# Mutating a minibinder against a bacterial ArsR family regulator

The target is a bacterial DNA-binding transcriptional regulator of the ArsR family.

Target sequence: MEQKTAIEAFAALAQETRLGVFRLLVQAGPDGLTAGDIAAHIGVPASTLSHHLGILERAGLLRSWRVQRQIYYATDYEGTRRLLAFLMEDCCRGLPELCGTALSDLVACCPKPTVDA

Starting binder sequence: SMAEIQQELERSFVKQAEELAREAGLTEQEKQMLKMMARKMAPLMAEVVRQTAEEPGGLSEEELEELLNNLRQFAYEFLKFGVPFILKAKN

In silico complex, binder last:
């Protein structure tokens, strides 16, 4: 993930409605909520919500899928994971002792922890 | 100044990381990882502030404070979201 992409993700969340949507969906978990449920909780018109959901989805922070006639939204686990990995990217180079822990699964530049006998 | 904004965001984000680490019972190593995430977010968020202030019309003091509050709230939620990733890697 490039720094420009990470800044765009944070900019997408630096708006009251979009932050509220993200917080709501983090709390709802992987099953997500329908666009109607989100609109009711946030209290904005459907067209305004659709605009914000699009921004968050293009930033890689939400994913959507259709069930019958409804669209569900949830946090994008992989998009969030990539952003986390970006935040930890420089740790291996400056603090290599951290690479034998959780960093190895998040950052490609760390050697994976060895499974020594 | 932007340097002051970045320093204040960093202090806030690191404090949030410490609180989350305590609440989740993270080890010292896990806590340091969460704090490193917090420190890295601060300059990125300061850049978001800078870019917003450069838009036509700029930022009033009220708009700036609202933006900073939104960034602090987001940082908390994002660090909280990162805790399970840290714990999962430590199986």
């Amino acid at each position: 993930m490039e720094q420009k992409t990470a800044i765009e993700a944070f900019a997408a969340l630096a708006q009251e409605t979009r932050l509220g949507v993200f917080r709501l969906l983090v709390q709802a978990g992987p099953d997500g909520l329908t666009a109607g449920d989100i609109a009711a909780h946030i209290g904005v018109p459907a067209s305004t919500l659709s605009h914000h959901l699009g921004i968050l989805e293009r930033a890689g922070l939400l994913r959507s899928w259709r069930v019958q006639r409804q669209i569900y939204y949830a946090t994008d686990y992989e998009g969030t994971r990539r952003l986390l990995a970006f935040l930890m990217e420089d740790c291996c180079r400056g603090l290599p002792e951290l690479c034998g822990t959780a960093l190895s699964d998040l950052v490609a530049c760390c050697p994976k922890p060895t499974v020594d006998a | 100044s932007m340097a002051e904004i970045q320093q204040e965001l960093e202090r806030s984000f690191v404090k949030q990381a410490e609180e989350l680490a305590r609440e989740a019972g993270l080890t010292e190593q896990e806590k340091q990882m969460l704090k490193m995430m917090a420190r890295k977010m601060a300059p990125l968020m300061a850049e978001v502030v800078r870019q917003t202030a450069e838009e036509p019309g700029g930022l009033s003091e009220e708009e700036l404070e609202e933006l900073l509050n939104n960034l602090r709230q987001f940082a908390y939620e994002f660090l909280k979201f990162g805790v399970p990733f840290i714990l999962k890697a430590k199986n």

Every structure and every effect on binding described here is a computed prediction, not a measurement.

## 1. K40F and K90Q

Q: Do K40F and K90Q strengthen binding over the starting design?

A: No, predicted binding weakens. Binder Lys40 lies against target Phe86 and Leu87, hydrogen-bonds to the Phe86 backbone and forms a salt bridge with Asp90, while binder Lys90 has no stable partner. Phenylalanine can make neither polar link, a plausible cause, but the paired variant cannot be placed reliably.

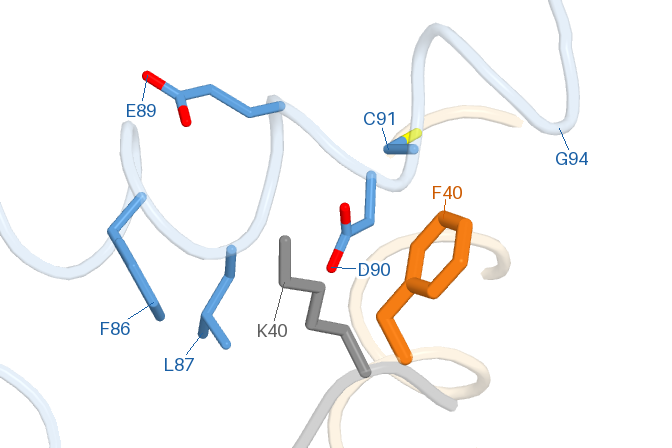
K40F near target Phe86 and Asp90, with the old side chain gray, the new orange and target residues blue. The close-ups each come from a single predicted structure, whose polar contacts are dashed; the text counts only contacts that most of the models share.

## 2. M36F

Q: Would you expect M36F to make the binder stick better?

A: Modelled binding stays roughly where it was. The ring keeps methionine's contacts with target Cys91 and Leu95 and adds Met88 and Asp90. Binder Lys40 loses its salt bridge, however, which may cancel the gain.

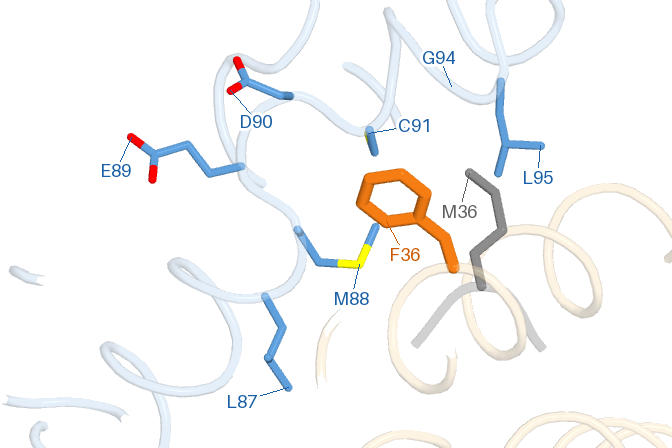
M36F beside target Met88, Asp90, Cys91 and Leu95.

## 3. N70T

Q: Does N70T help, hurt or do neither?

A: It is predicted to be neutral. Threonine, small and polar like asparagine, still rests on target Ala14 and also reaches Gln15.

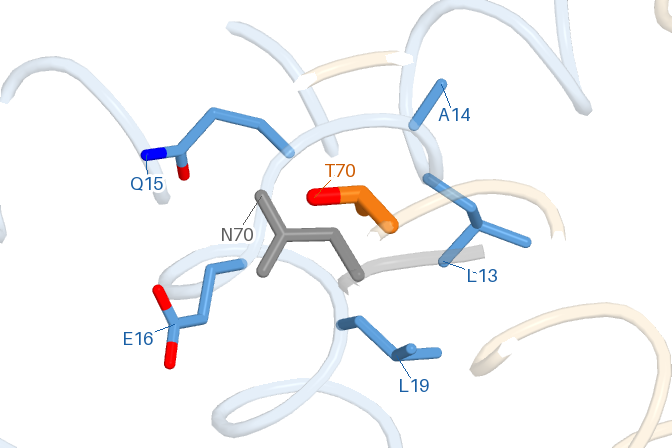
N70T beside target Ala14 and Gln15.

## 4. K40R and A89L

Q: What happens when the binder carries K40R and A89L?

A: Binding is expected to stay level. Arginine preserves the positive charge and the salt bridge to target Asp90, but loses the Phe86 contacts. Binder Leu89 trades target Ala102 for Leu103 and Leu106.

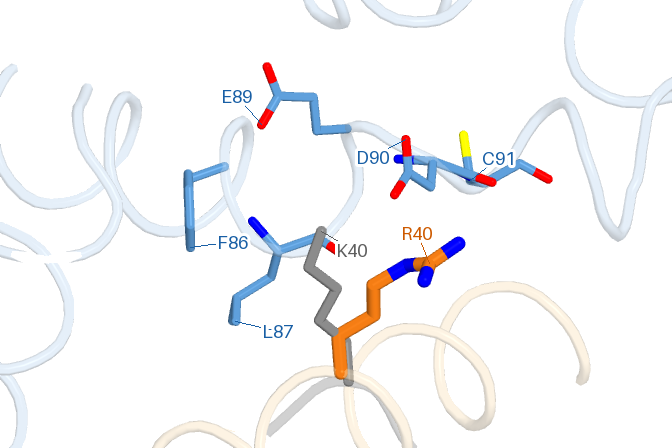
K40R near target Phe86, Leu87 and Asp90.

## 5. Q51V and A89N

Q: Is the variant with Q51V and A89N stronger or weaker than the current lead, still the starting design?

A: Weaker, by prediction. Binder Gln51 only grazes target Ile7, and binder Ala89 rests on target Ala102. No dependable bound arrangement emerges for the variant, so contacts cannot explain the loss.

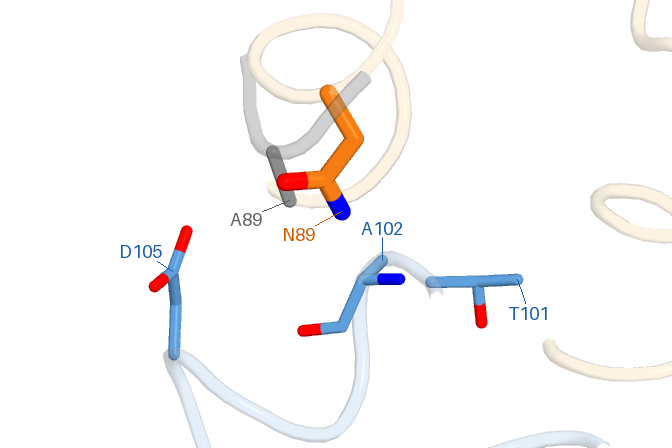
A89N laid onto the earlier design's pose, near target Ala102 and Asp105.

## 6. M41H and L44F

Q: How does M41H with L44F stack up against the current lead?

A: Behind it in computed binding. In the lead's second helix, Met41 covers target Phe10 and Leu87, and binder Leu44 meets target Gln3, Ile7, Phe10 and Phe86. A polar histidine or a bulky ring may suit this largely greasy patch poorly, though the variant's placement is uncertain.

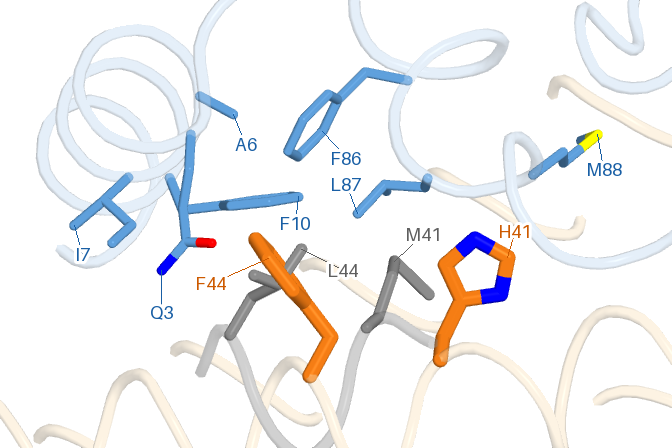
M41H and L44F near target Ile7, Phe10, Phe86 and Leu87.

## 7. E77D

Q: Does E77D strengthen binding?

A: No, predicted binding is about the same. The shorter acid still pairs with target Arg23, suggesting that either length serves. Elsewhere, binder Phe81 loses touch with target Val26.

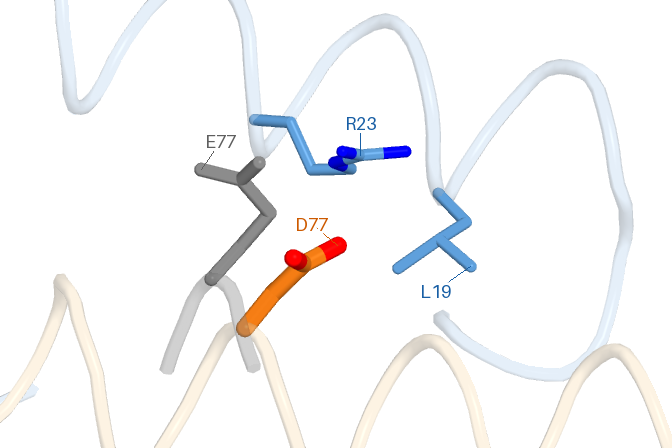
E77D beside target Leu19 and Arg23.

## 8. L44K and A89M

Q: In your view, do L44K and A89M make the binder stick better?

A: No, modelled binding worsens. Lysine brings a charge to where binder Leu44 covers target Ile7, Phe10 and Phe86, and methionine adds bulk near target Ala102. Burying charge may be the cost, but the mutations are not separated and the variant has no trustworthy pose.

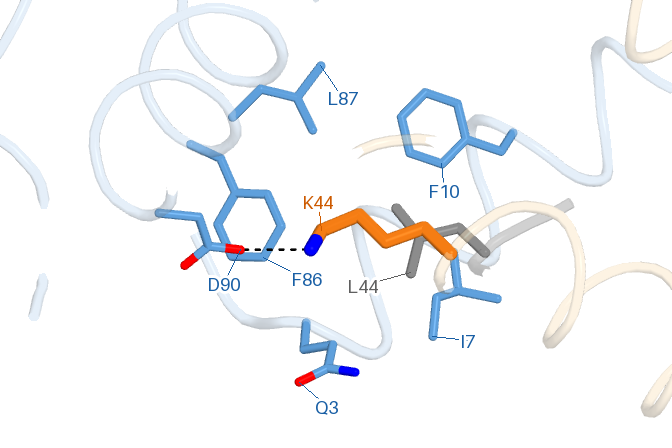
L44K near target Ile7, Phe10 and Phe86.

## 9. N70L

Q: How would you rate N70L: helpful, harmful or neutral?

A: Neutral, as computed. Leucine leaves target Ala14 for Gln15, Glu16 and Leu19. With asparagine, threonine and leucine faring alike, this binder position seems tolerant.

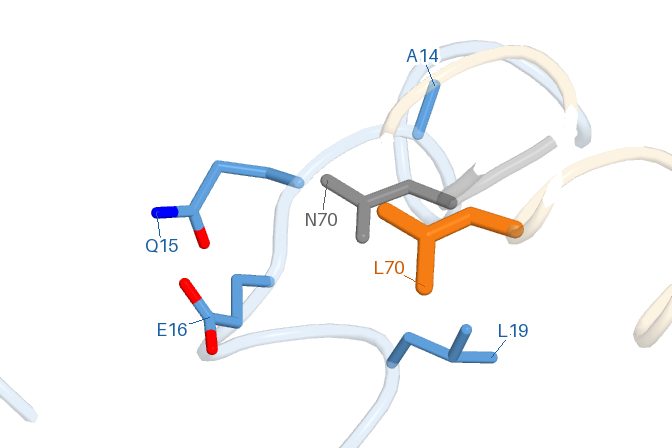
N70L among target Ala14, Gln15, Glu16 and Leu19.

## 10. F74I

Q: What happens to binding with F74I?

A: It is predicted to improve greatly, and this variant becomes the current lead. In the binder's third helix, isoleucine keeps phenylalanine's contacts with target Phe10, Leu13 and Leu19 and adds Ala14.

The effects spread: binder Lys40 gains a salt bridge to target Glu89, while binder Leu71 leaves target Ala14 and binder Phe78 leaves target Leu84. A smaller, branched side chain may let the helices settle better against this hydrophobic surface.

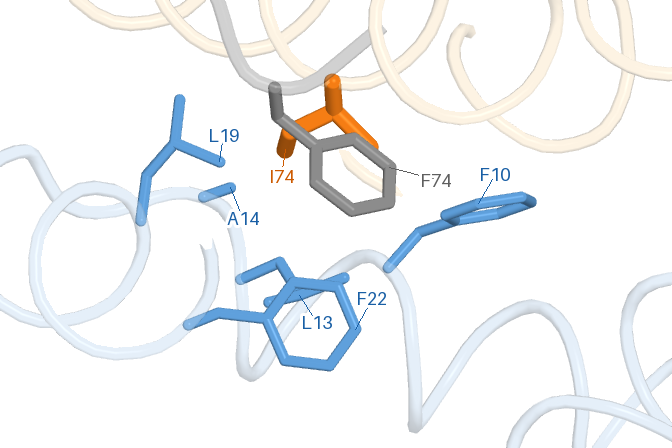
F74I among target Phe10, Leu13, Ala14 and Leu19.

## 11. F85A

Q: Does adding F85A give a stronger or weaker binder than the current lead?

A: Stronger, by prediction, so F85A is carried forward. Binder Phe85 presses on target Leu84 and Leu106, whereas alanine only brushes them and Met88. Lost contact does not explain a gain; perhaps the ring crowds this end of the interface.

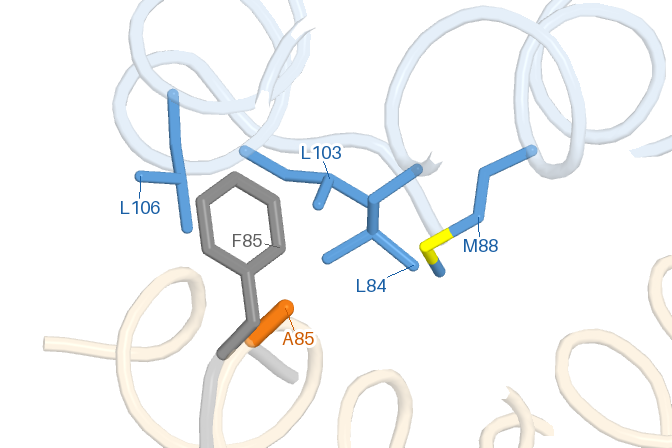
F85A near target Leu84, Met88 and Leu106.

## 12. N70T and P84A

Q: Where does N70T with P84A stand against the current lead?

A: Ahead in predicted binding, and both mutations are kept. Binder Thr70 stays on target Ala14, and binder Ala84 skims target Leu106, where proline had no lasting contact. Binder Lys40 gains a hydrogen bond to the target's Phe86 backbone.

Replacing proline may steady the third helix. N70T alone is neutral in variant 3, but that background differs, so the credit cannot be assigned.

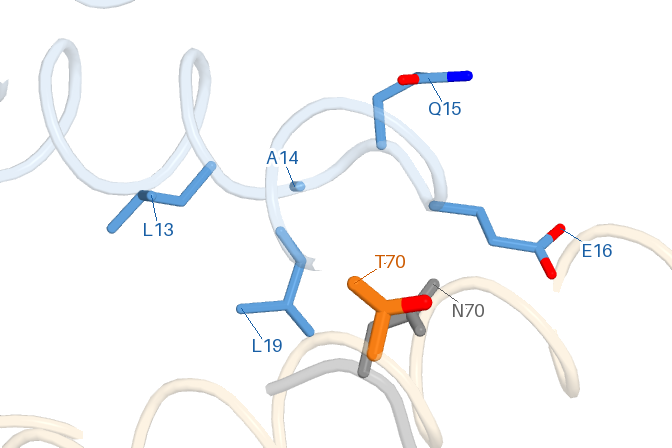
N70T near target Ala14, Gln15 and Leu19.

## 13. E77P and F81L

Q: Do E77P and F81L strengthen binding?

A: No, computed binding weakens. Proline removes the salt bridge to target Arg23 and may distort the helix; binder Gln73 also loses its hold on target Leu19 and Arg23. Binder Phe81 spans target Phe22, Val26, Thr80 and Leu84, but leucine reaches only Leu84. Either mutation could be responsible.

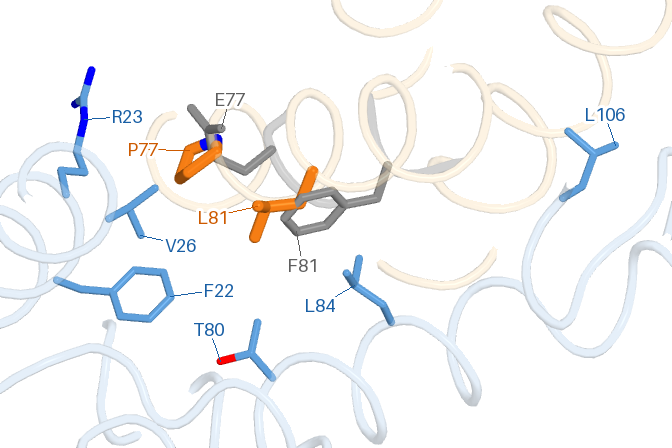
E77P and F81L near target Phe22, Arg23, Val26 and Leu84.

## 14. F81Y and K88R

Q: Do you think F81Y and K88R make the binder stick better?

A: Predicted binding hardly moves. Tyrosine keeps target Leu84 but exchanges Phe22, Val26 and Thr80 for Pro111. Arginine meets target Cys109, giving up lysine's contact with Ala102 and salt bridge to Asp105. The contacts leave unclear why so much rearrangement costs so little.

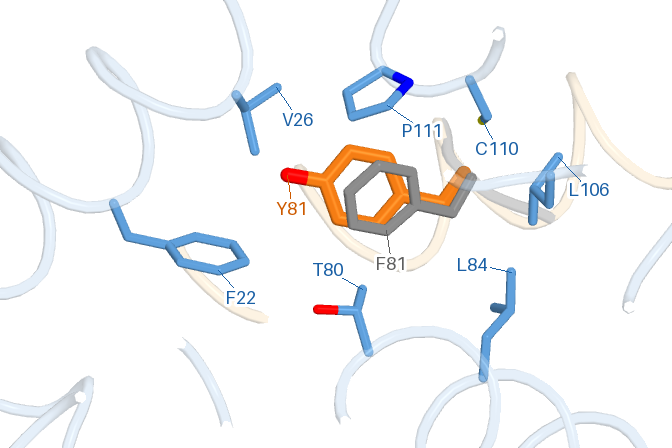
F81Y near target Val26, Leu84 and Pro111.

## 15. I74V and F78Y

Q: Is I74V with F78Y helpful, harmful or neutral?

A: Neutral, as modelled. Valine holds target Phe10, Leu13 and Leu19 but releases Ala14, which binder Leu71 picks up. Tyrosine keeps all of binder Phe78's partners. Both mutations preserve side-chain character, one branched and one aromatic, which probably explains the tolerance.

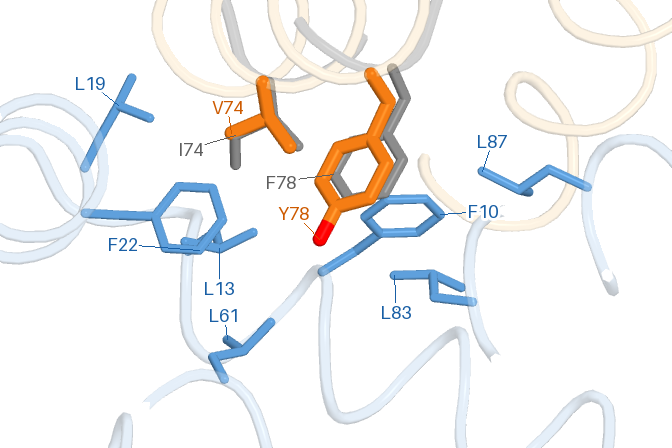
I74V and F78Y among target Phe10, Leu13, Leu19 and Phe22.

## 16. F78W

Q: What becomes of binding when the binder carries F78W?

A: It is expected to hold steady. Tryptophan retains target Phe10, Leu83 and Leu87 and swaps Leu13 and Phe22 for Thr80 and Leu84. This hydrophobic pocket apparently accepts aromatic rings of different sizes.

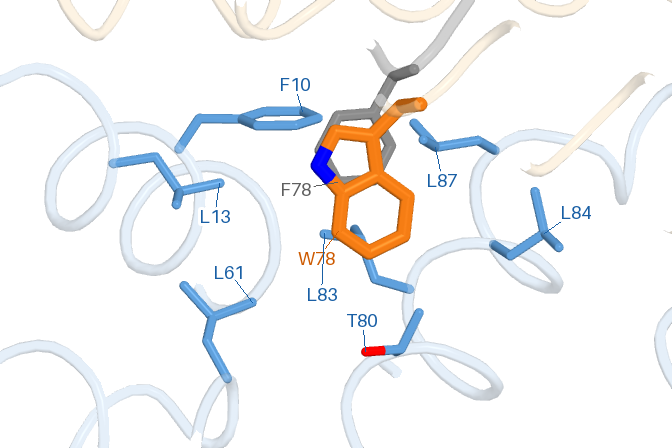
F78W among target Phe10, Thr80, Leu83, Leu84 and Leu87.

## 17. M41F and Q73W

Q: Is the variant with M41F and Q73W stronger or weaker than the current lead?

A: Weaker, the prediction says. Binder Phe41 touches target Phe10 and Leu87, as methionine does. Tryptophan loses glutamine's hydrogen bond to target Arg23 and scarcely reaches Leu19. That loss may matter, though a rigid ring at binder position 41 could also fit less well.

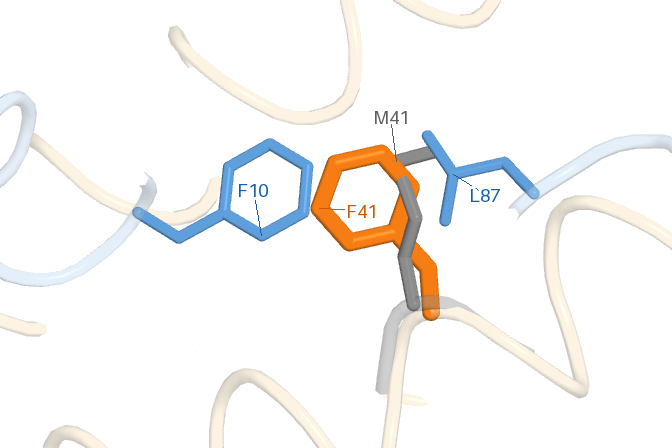
M41F beside target Phe10 and Leu87.

## 18. V48S

Q: How does V48S compare with the current lead?

A: Far behind it in predicted binding. Binder Val48 sits against target Phe10 and Ala11. Serine keeps Ala11 and hydrogen-bonds to the target's Ile7 backbone, but loses Phe10. The new bond probably cannot repay the lost hydrophobic packing and the cost of taking a hydroxyl out of water.

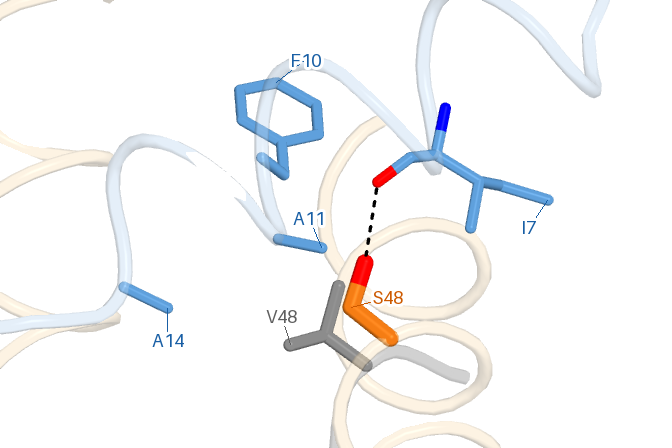
V48S near target Ile7, Phe10 and Ala11.

## 19. L44H and F81D

Q: Do L44H and F81D strengthen binding?

A: No, modelled binding becomes much weaker. Histidine lies against target Ile7, Phe10 and Phe86, while aspartate keeps only target Leu84, abandoning Phe22, Val26 and Thr80. Both put polar groups on greasy surfaces, so both may contribute.

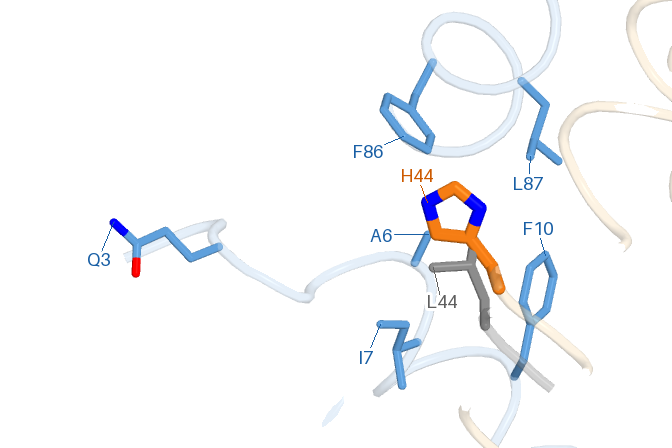
L44H near target Ile7, Phe10 and Phe86.

## What this target wants from a binder

The best design is variant 12, which carries N70T, F74I, P84A and F85A. It is predicted to bind far better than the start, with a confidently modelled interface.

Final binder sequence: SMAEIQQELERSFVKQAEELAREAGLTEQEKQMLKMMARKMAPLMAEVVRQTAEEPGGLSEEELEELLNTLRQIAYEFLKFGVAAILKAKN

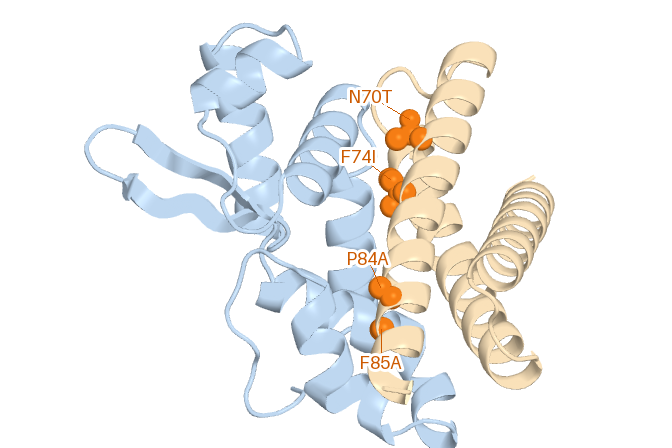
The final complex, with the target pale blue, the binder pale orange and side chains that differ from the start as orange spheres.

The predictions favor hydrophobic cover around target Phe10 and Leu87, supplied by binder Met37, Met41, Leu44, Met45 and Val48 in the second helix and Ile74 and Phe78 in the third. They prefer a branched aliphatic residue at binder position 74, accept several aromatics at 78, and appear to want a ring at 81. Alanine is favored at 85, and at 84 when paired with Thr70.

Around this core, the favored design has polar partners: binder Lys40 by target Glu89 and Asp90, and binder Gln73 and Glu77 on target Arg23. The predictions argue against serine at binder position 48 and phenylalanine at 74 or 85. Less certainly, because the mutations come in pairs, they also discourage polar or charged residues at 41, 44 and 81, proline at 77, and aromatic replacements for Lys40 or Gln73.